Shaping a nanobody against TnpV, side chain by side chain

The target, transposon-encoded protein TnpV from Selenomonas (possibly one domain of it): MPTGTEHGYWRSICKKYMQEQRADDWRYLLKIGRTDTFLNVVDQKFYEKEYSVPMEEYGVTEELKAKDPMAWIQCYNQVRAQIKERCSRTWKIFAQAMLIYSKRQESKLS

The starting binder, a 114-residue nanobody: QVQLQESGGGLVQAGGSLRLSCAASGSISSSTVMGWYRQAPGKQREFVAISVDGSTDYAGSVKGRFTISRDNAKNTVYLQMNSLEPEDTAVYYCNVLRNLDAYWGQGTQVTVSA

Co-folded model of the target and the binder:
């Protein structure tokens, strides 16, 4: 079982950010009924990004796991922490882009 | 894998203007997310402006004063900053989002004196 980020983590921090620092945008998403869709897209994308990283490139290999399981766990957890920190610098940017697309869809030509 | 270089920062008096530039290495398309963020001393980095697919958005505090634009042929994004206030003093960072990875420049200092 992997350790690290749970499902819903990115959704939760994105919701707080929107409510606290992007209140006008959040009210707009509420008005059009898109809050859950918006938050779930952010969460799904960043959960998938975290768990799609090729861990073997960081030394988290089946060979290490077989030879030294404790070292494998420590390496795995360290790499997961680094991936989560990198994603923490990125999710707001992705959320901003998704807001643009949400606004564009509502203003489509008739 | 994307390298970014900001330029155009400096010292300006309140009410003045500056234009920041950011050149990106590699191939940039209109669907590439590009933007500007800033960080004042003792504060967290905050959103300023974003551009993707011909659309833009701004933080409320800069809307109407700042304009993001881009030249995709030159792989460059710009930030025109007008009616500058001392509260705009910060290091300004250019950003590109590609494959859900963020790439940042080294930043350019903007200082607005009263």

The site is mostly helical. Target residues T90, I93, F94, Q96, A97, I100 and Y101 form a largely nonpolar strip, joined by F46 and bordered by charged residues including R22, D25, K45, K49, K103 and R104. The nanobody meets it with its three binding loops, CDR1 to CDR3, and part of its framework. Numbering is sequential along each chain and follows no antibody scheme.

However believable they look, all structures and binding effects here are computed, not measured. Each trial makes replacements in the nanobody and is compared with the running best, initially the starting design.

Trial 1 makes S55G in CDR2 and L100M in CDR3, and predicted affinity rises. Methionine takes over leucine's contacts with target K45, F46, K49 and F94, including a backbone hydrogen bond to K49. Glycine, like serine, only grazes target I100 and R104. These similar contacts leave the gain unexplained, but both replacements enter the running best.

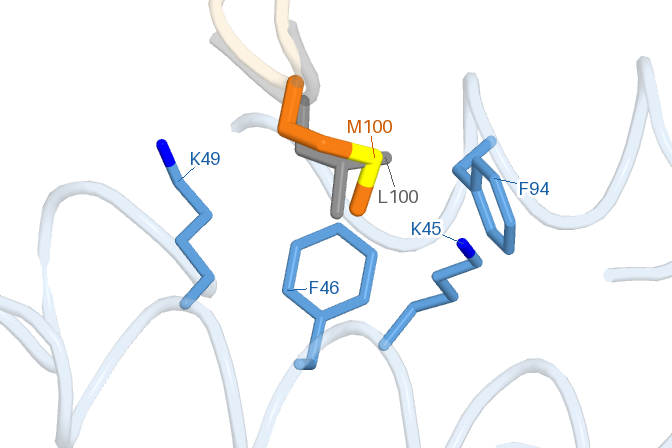
L100M beside target K45, F46, K49 and F94, with the old side chain gray, the new one orange and the target's residues blue. These views use one predicted model apiece and draw its polar contacts as dashes; the text goes by what most predictions agree on, which may be fewer bonds.

Trial 2 pairs L97V with D101E, both in CDR3. The modelled interaction gets much weaker. Leucine lies against target I93 and F94, whereas the shorter valine touches T90 and I93 and misses the aromatic ring. Glutamate preserves aspartate's salt bridges to target K49 and R86, so valine is the likelier culprit, though binder D57 also loses its bridge to target K103.

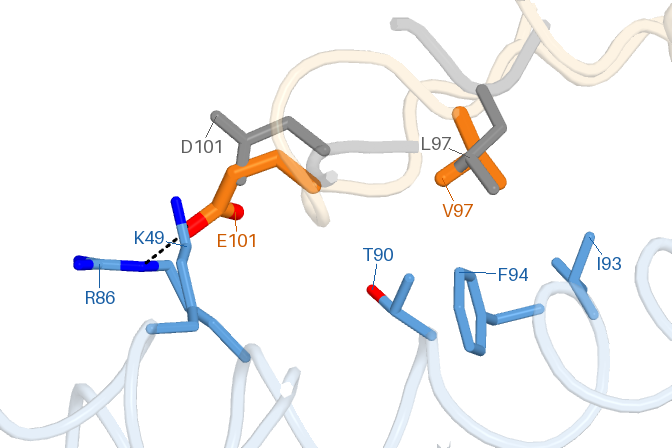
D101E and L97V with target K49, R86, T90, I93 and F94.

In trial 3, the CDR3 replacements R98K and M100L are predicted to be harmless, with little change either way. Neither arginine nor lysine at 98 holds a steady contact, and leucine meets the same target residues as methionine. This hints that glycine mattered in trial 1, without isolating it. The running best stays.

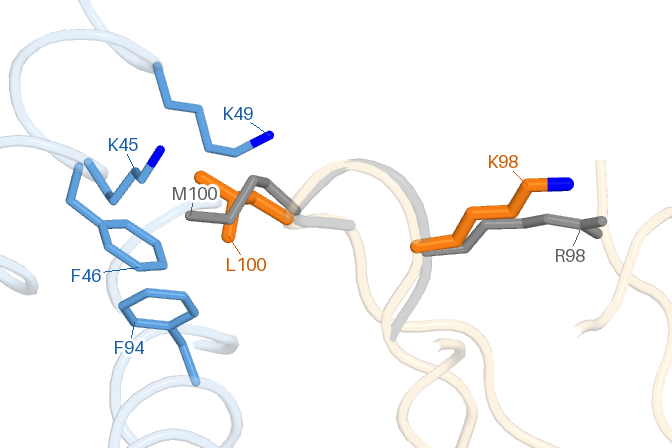
M100L and R98K with target K45, F46, K49 and F94.

Trial 4 combines G55L with L97V, and predicted affinity falls sharply. Leucine at 55 rests against target I100, Y101 and R104, where glycine had little contact, but binder V52 loses target I100 and binder D53 loses its backbone hydrogen bond to target R104. The added bulk may disturb CDR2. Valine again misses target F94, a feature shared with trial 2.

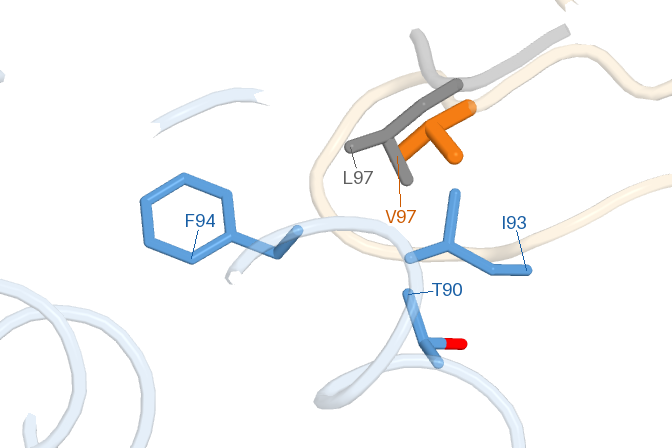
L97V with target T90, I93 and F94.

With V52T and D53A in CDR2, trial 5 sees predicted affinity decrease. Valine touches target I100 and Y101; the more polar threonine touches A97 and I100 instead. Aspartate lies against the target's Y101 and hydrogen-bonds to it, which alanine's methyl group cannot do. Together the replacements loosen the hold on this tyrosine, a plausible cause.

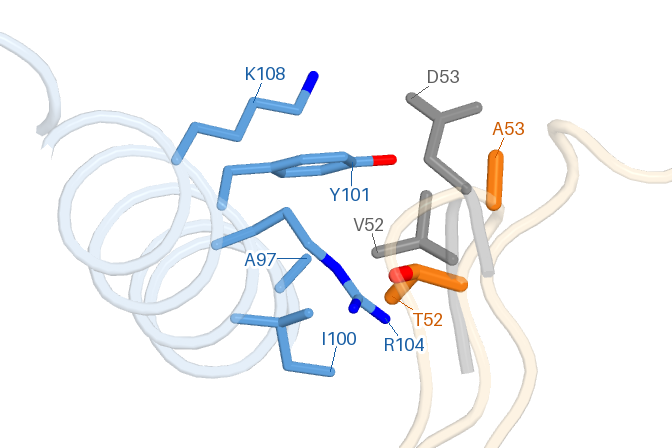
V52T and D53A with target A97, I100, Y101, R104 and K108.

Trial 6 tries D53S and G54T in the same loop, a pair predicted to be harmful. Serine keeps the hydrogen bond to target Y101, but loses aspartate's close fit against it and the backbone bond to target R104. Threonine adds a Y101 contact that glycine lacked. Perhaps a hydrogen bond alone cannot stand in for aspartate, or the loop needs glycine's flexibility.

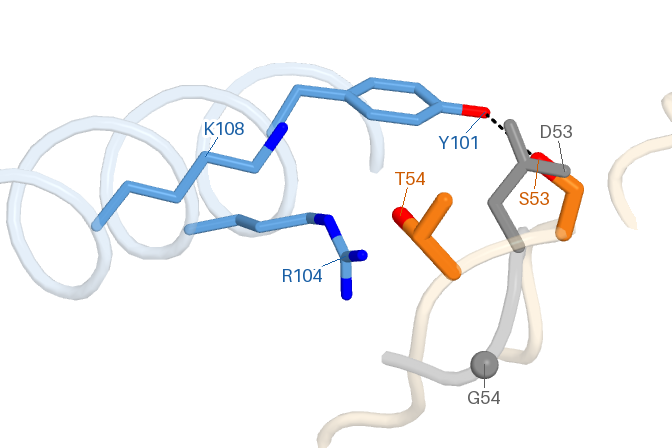
D53S and G54T with target Y101, R104 and K108.

Trial 7 brings D101R and A102L into CDR3, and the modelled interaction weakens. Leucine settles against target T90 and I93, which alanine only brushed. Arginine, however, gives up the salt bridges to target K49 and R86 and puts a positive charge near them. The charge reversal probably outweighs the added nonpolar contact.

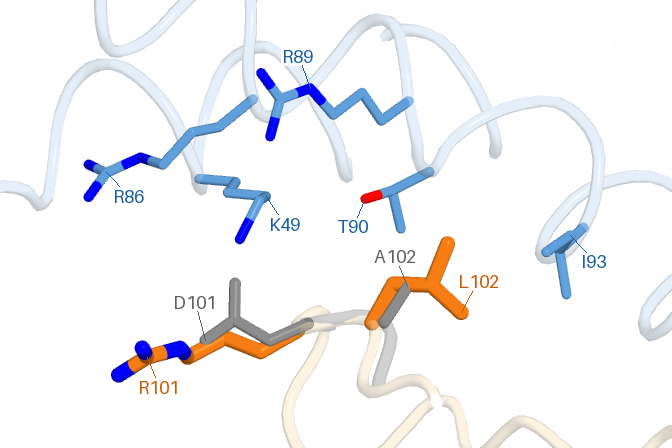
A102L and D101R with target K49, R86, R89, T90 and I93.

Trial 8 makes D57N in CDR2 and N99R in CDR3. Predicted affinity is about unchanged, and neither is kept. Asparagine still touches target I100 but drops aspartate's salt bridges to R22 and K103, along with its unfavorable closeness to the target's negative D25. Those effects may cancel. Position 99 hardly reaches target K49 with either side chain.

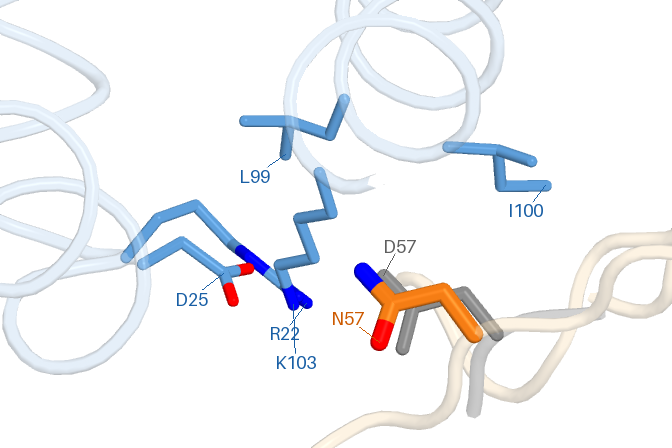
D57N with target R22, D25, L99, I100 and K103.

Trial 9 joins D53V to D101R, and predicted affinity drops steeply. The variant cannot be placed reliably on the target, so its contacts are unknown. Chemically, valine cannot supply the side-chain hydrogen bond to target Y101, and arginine cannot pair with target K49 or R86. Weakening both loops at once may be too much.

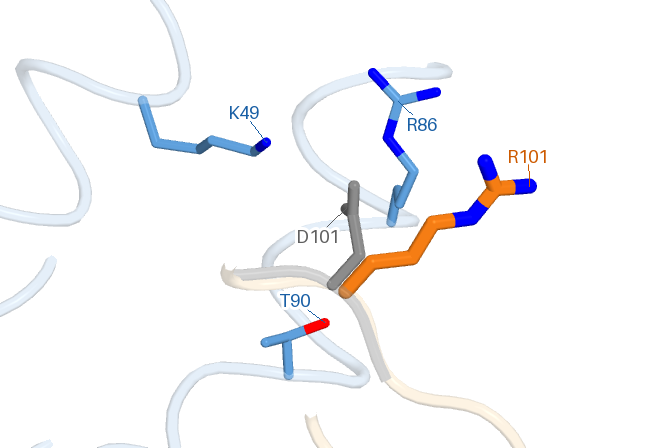
D101R with target K49, R86 and T90.

In trial 10, V33A in CDR1 and L97R in CDR3 are predicted to be very harmful. Again no trustworthy binding arrangement emerges. Alanine shrinks the side chain that touched target A97, while arginine brings charge to where leucine met target I93 and F94. Both seem poorly suited to a nonpolar surface.

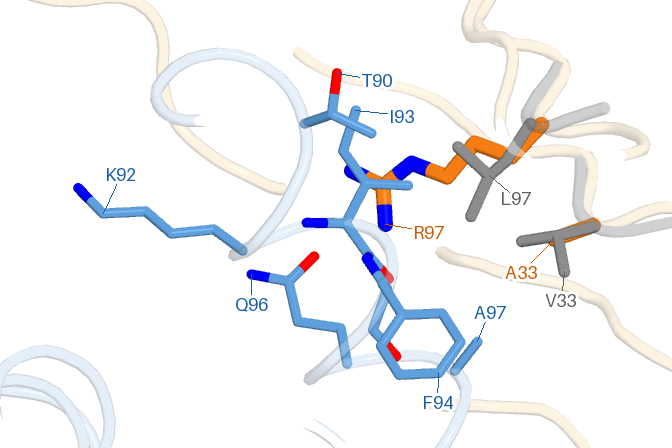
L97R and V33A, laid onto the earlier design's pose, with target T90, K92, I93, F94, Q96 and A97.

Trial 11 tests V52I with L97V. The modelled interaction becomes far weaker, and the nanobody's placement is uncertain. Isoleucine only modestly enlarges the valine facing target I100 and Y101, though crowding is possible. Suspicion falls mainly on L97V, which has now accompanied large predicted losses with three different partners.

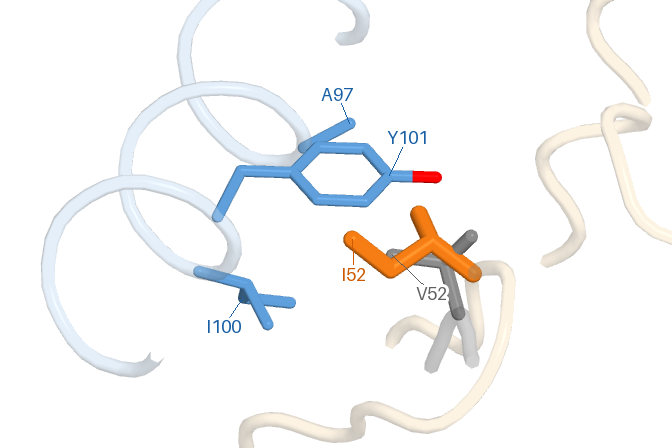
V52I with target A97, I100 and Y101.

Trial 12 combines D57L with D101E, and predicted affinity increases. Leucine trades aspartate's salt bridges for contact with target R22, Q96, L99 and I100, and removes the like charge beside target D25. Next door, binder Y58 gains a backbone hydrogen bond to R22. Glutamate at 101 keeps the bridge to target K49 but not R86. The broader nonpolar fit at 57 is the likelier source of the gain, and both replacements join the running best.

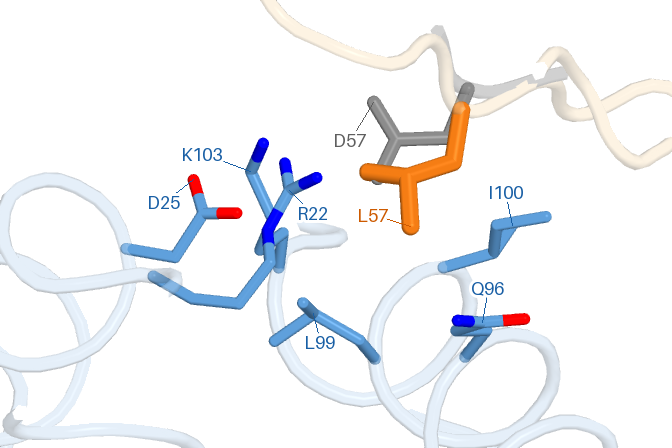
D57L with target R22, D25, Q96, L99, I100 and K103.

Trial 13 introduces D53W and Y58E in CDR2. Predicted affinity decreases greatly. Tryptophan lies against target A97 and Y101 and keeps the backbone bond to R104, but forfeits the hydrogen bond to Y101 and a salt bridge that aspartate makes to target K108 in the running best. Position 58 loses its backbone bond to target R22. Extra bulk apparently cannot replace these polar links.

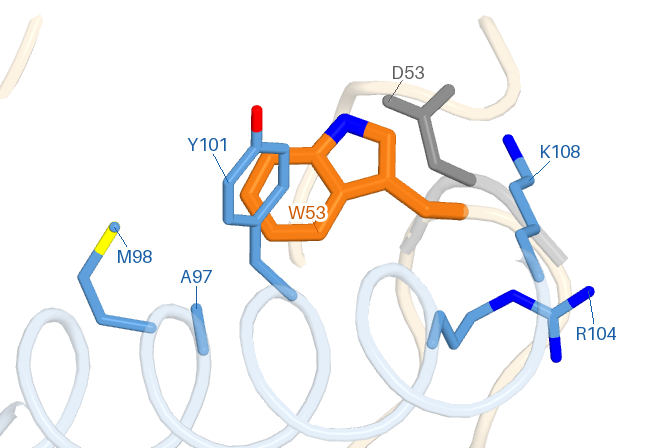
D53W with target A97, M98, Y101, R104 and K108.

Trial 14 restores two starting residues through G55S and L57D, and the modelled interaction gets weaker. Serine touches target I100 more than glycine did. Aspartate regains the bridge to target K103, but sits near D25 again and gives up leucine's contacts with R22, Q96 and L99. Binder Y58 also loses its backbone bond. This fits a preference for leucine at 57, though serine may share the blame.

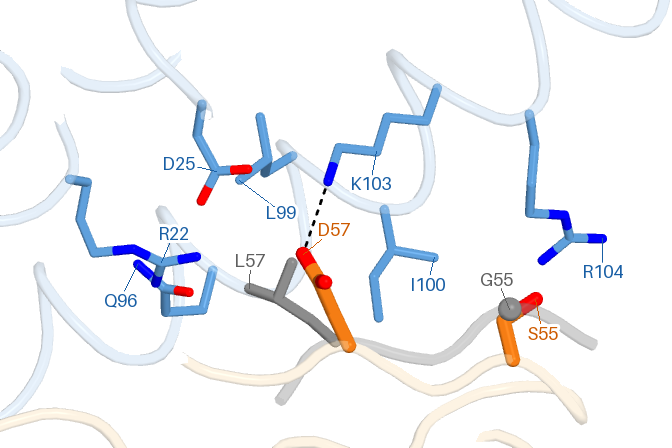
L57D and G55S with target R22, D25, Q96, L99, I100, K103 and R104.

Trial 15 makes V33I and L97F, which together are predicted to be helpful. The partners stay the same: target A97 for isoleucine, and target I93 and F94 for phenylalanine. Binder I50 also regains a contact with target A97 that was lost in trial 12. Larger nonpolar side chains may fill the space along the helix better, although their contributions cannot be separated. Both pass into the running best.

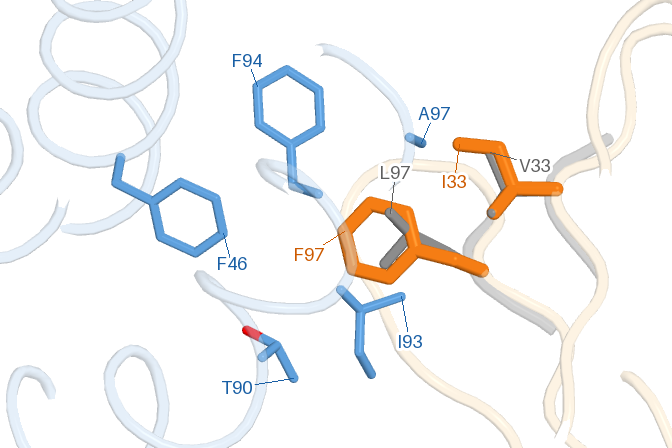
L97F and V33I with target F46, T90, I93, F94 and A97.

In trial 16, M100L and E101D return two CDR3 positions to their starting residues, and predicted affinity falls. Aspartate still bridges to target K49. Leucine keeps target K49 and F94 but loses methionine's contacts with K45 and F46. It held those in trial 3, so methionine's longer reach may matter only alongside the newer neighbors, such as binder F97.

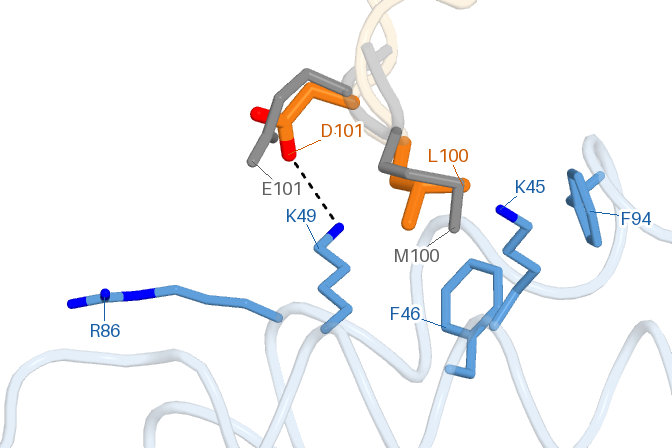
M100L and E101D with target K45, F46, K49, R86 and F94.

Trial 17 pairs M100L with E101K, and the modelled interaction weakens drastically. No dependable structure of the complex results. Lysine would face the target's K49 with a like charge where glutamate formed a salt bridge. Since trial 16 has the same leucine and a smaller predicted loss, the charge reversal probably explains the extra damage.

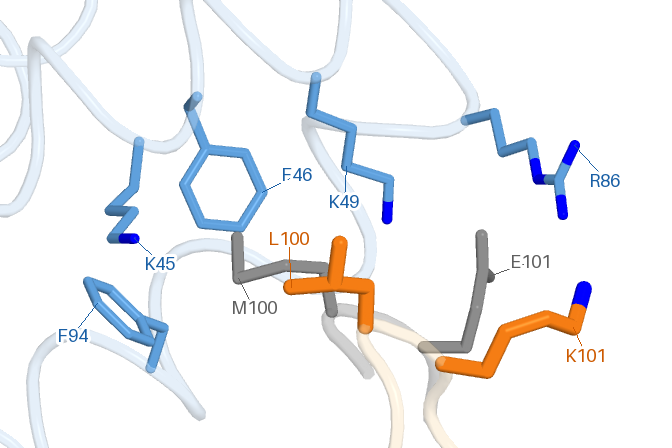
M100L and E101K, laid onto the earlier design's pose, with target K45, F46, K49, R86 and F94.

The best design overall comes from trial 15 and carries V33I, S55G, D57L, L97F, L100M and D101E. Its predicted affinity is far higher than that of the start, and its interface is modelled with confidence.

Its sequence: QVQLQESGGGLVQAGGSLRLSCAASGSISSSTIMGWYRQAPGKQREFVAISVDGGTLYAGSVKGRFTISRDNAKNTVYLQMNSLEPEDTAVYYCNVFRNMEAYWGQGTQVTVSA

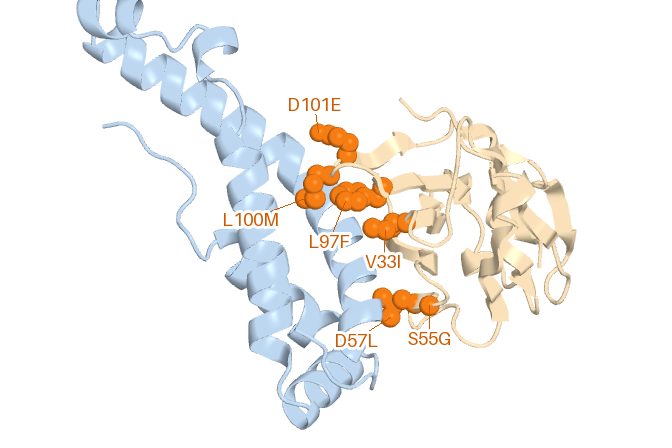
The whole final complex, with the target pale blue, the binder pale orange and the side chains that differ from the start as orange spheres.

For this target, the predictions favor nonpolar coverage of the helical strip with polar anchors at its edges. On the binder, that means phenylalanine or leucine at 97 against target I93 and F94, isoleucine or valine at 33 against target A97, and leucine at 57 against target Q96, L99 and I100. Methionine at 100 reaches target F46 and F94, while valine at 52 meets target I100 and Y101. Binder Y37, F47, I50, N95 and W104, never varied, complete the contact around target I93 and Q96.

The favored anchors are aspartate at binder 53, hydrogen-bonded to target Y101, and an acidic residue at binder 101, paired with target K49. Glycine is the preferred choice at binder 54 and 55. Since replacements always came in pairs, these individual preferences are inferences. The predictions argue most consistently against valine at binder 97, a positive charge at binder 101 and giving up binder D53, and they also discourage arginine at 97.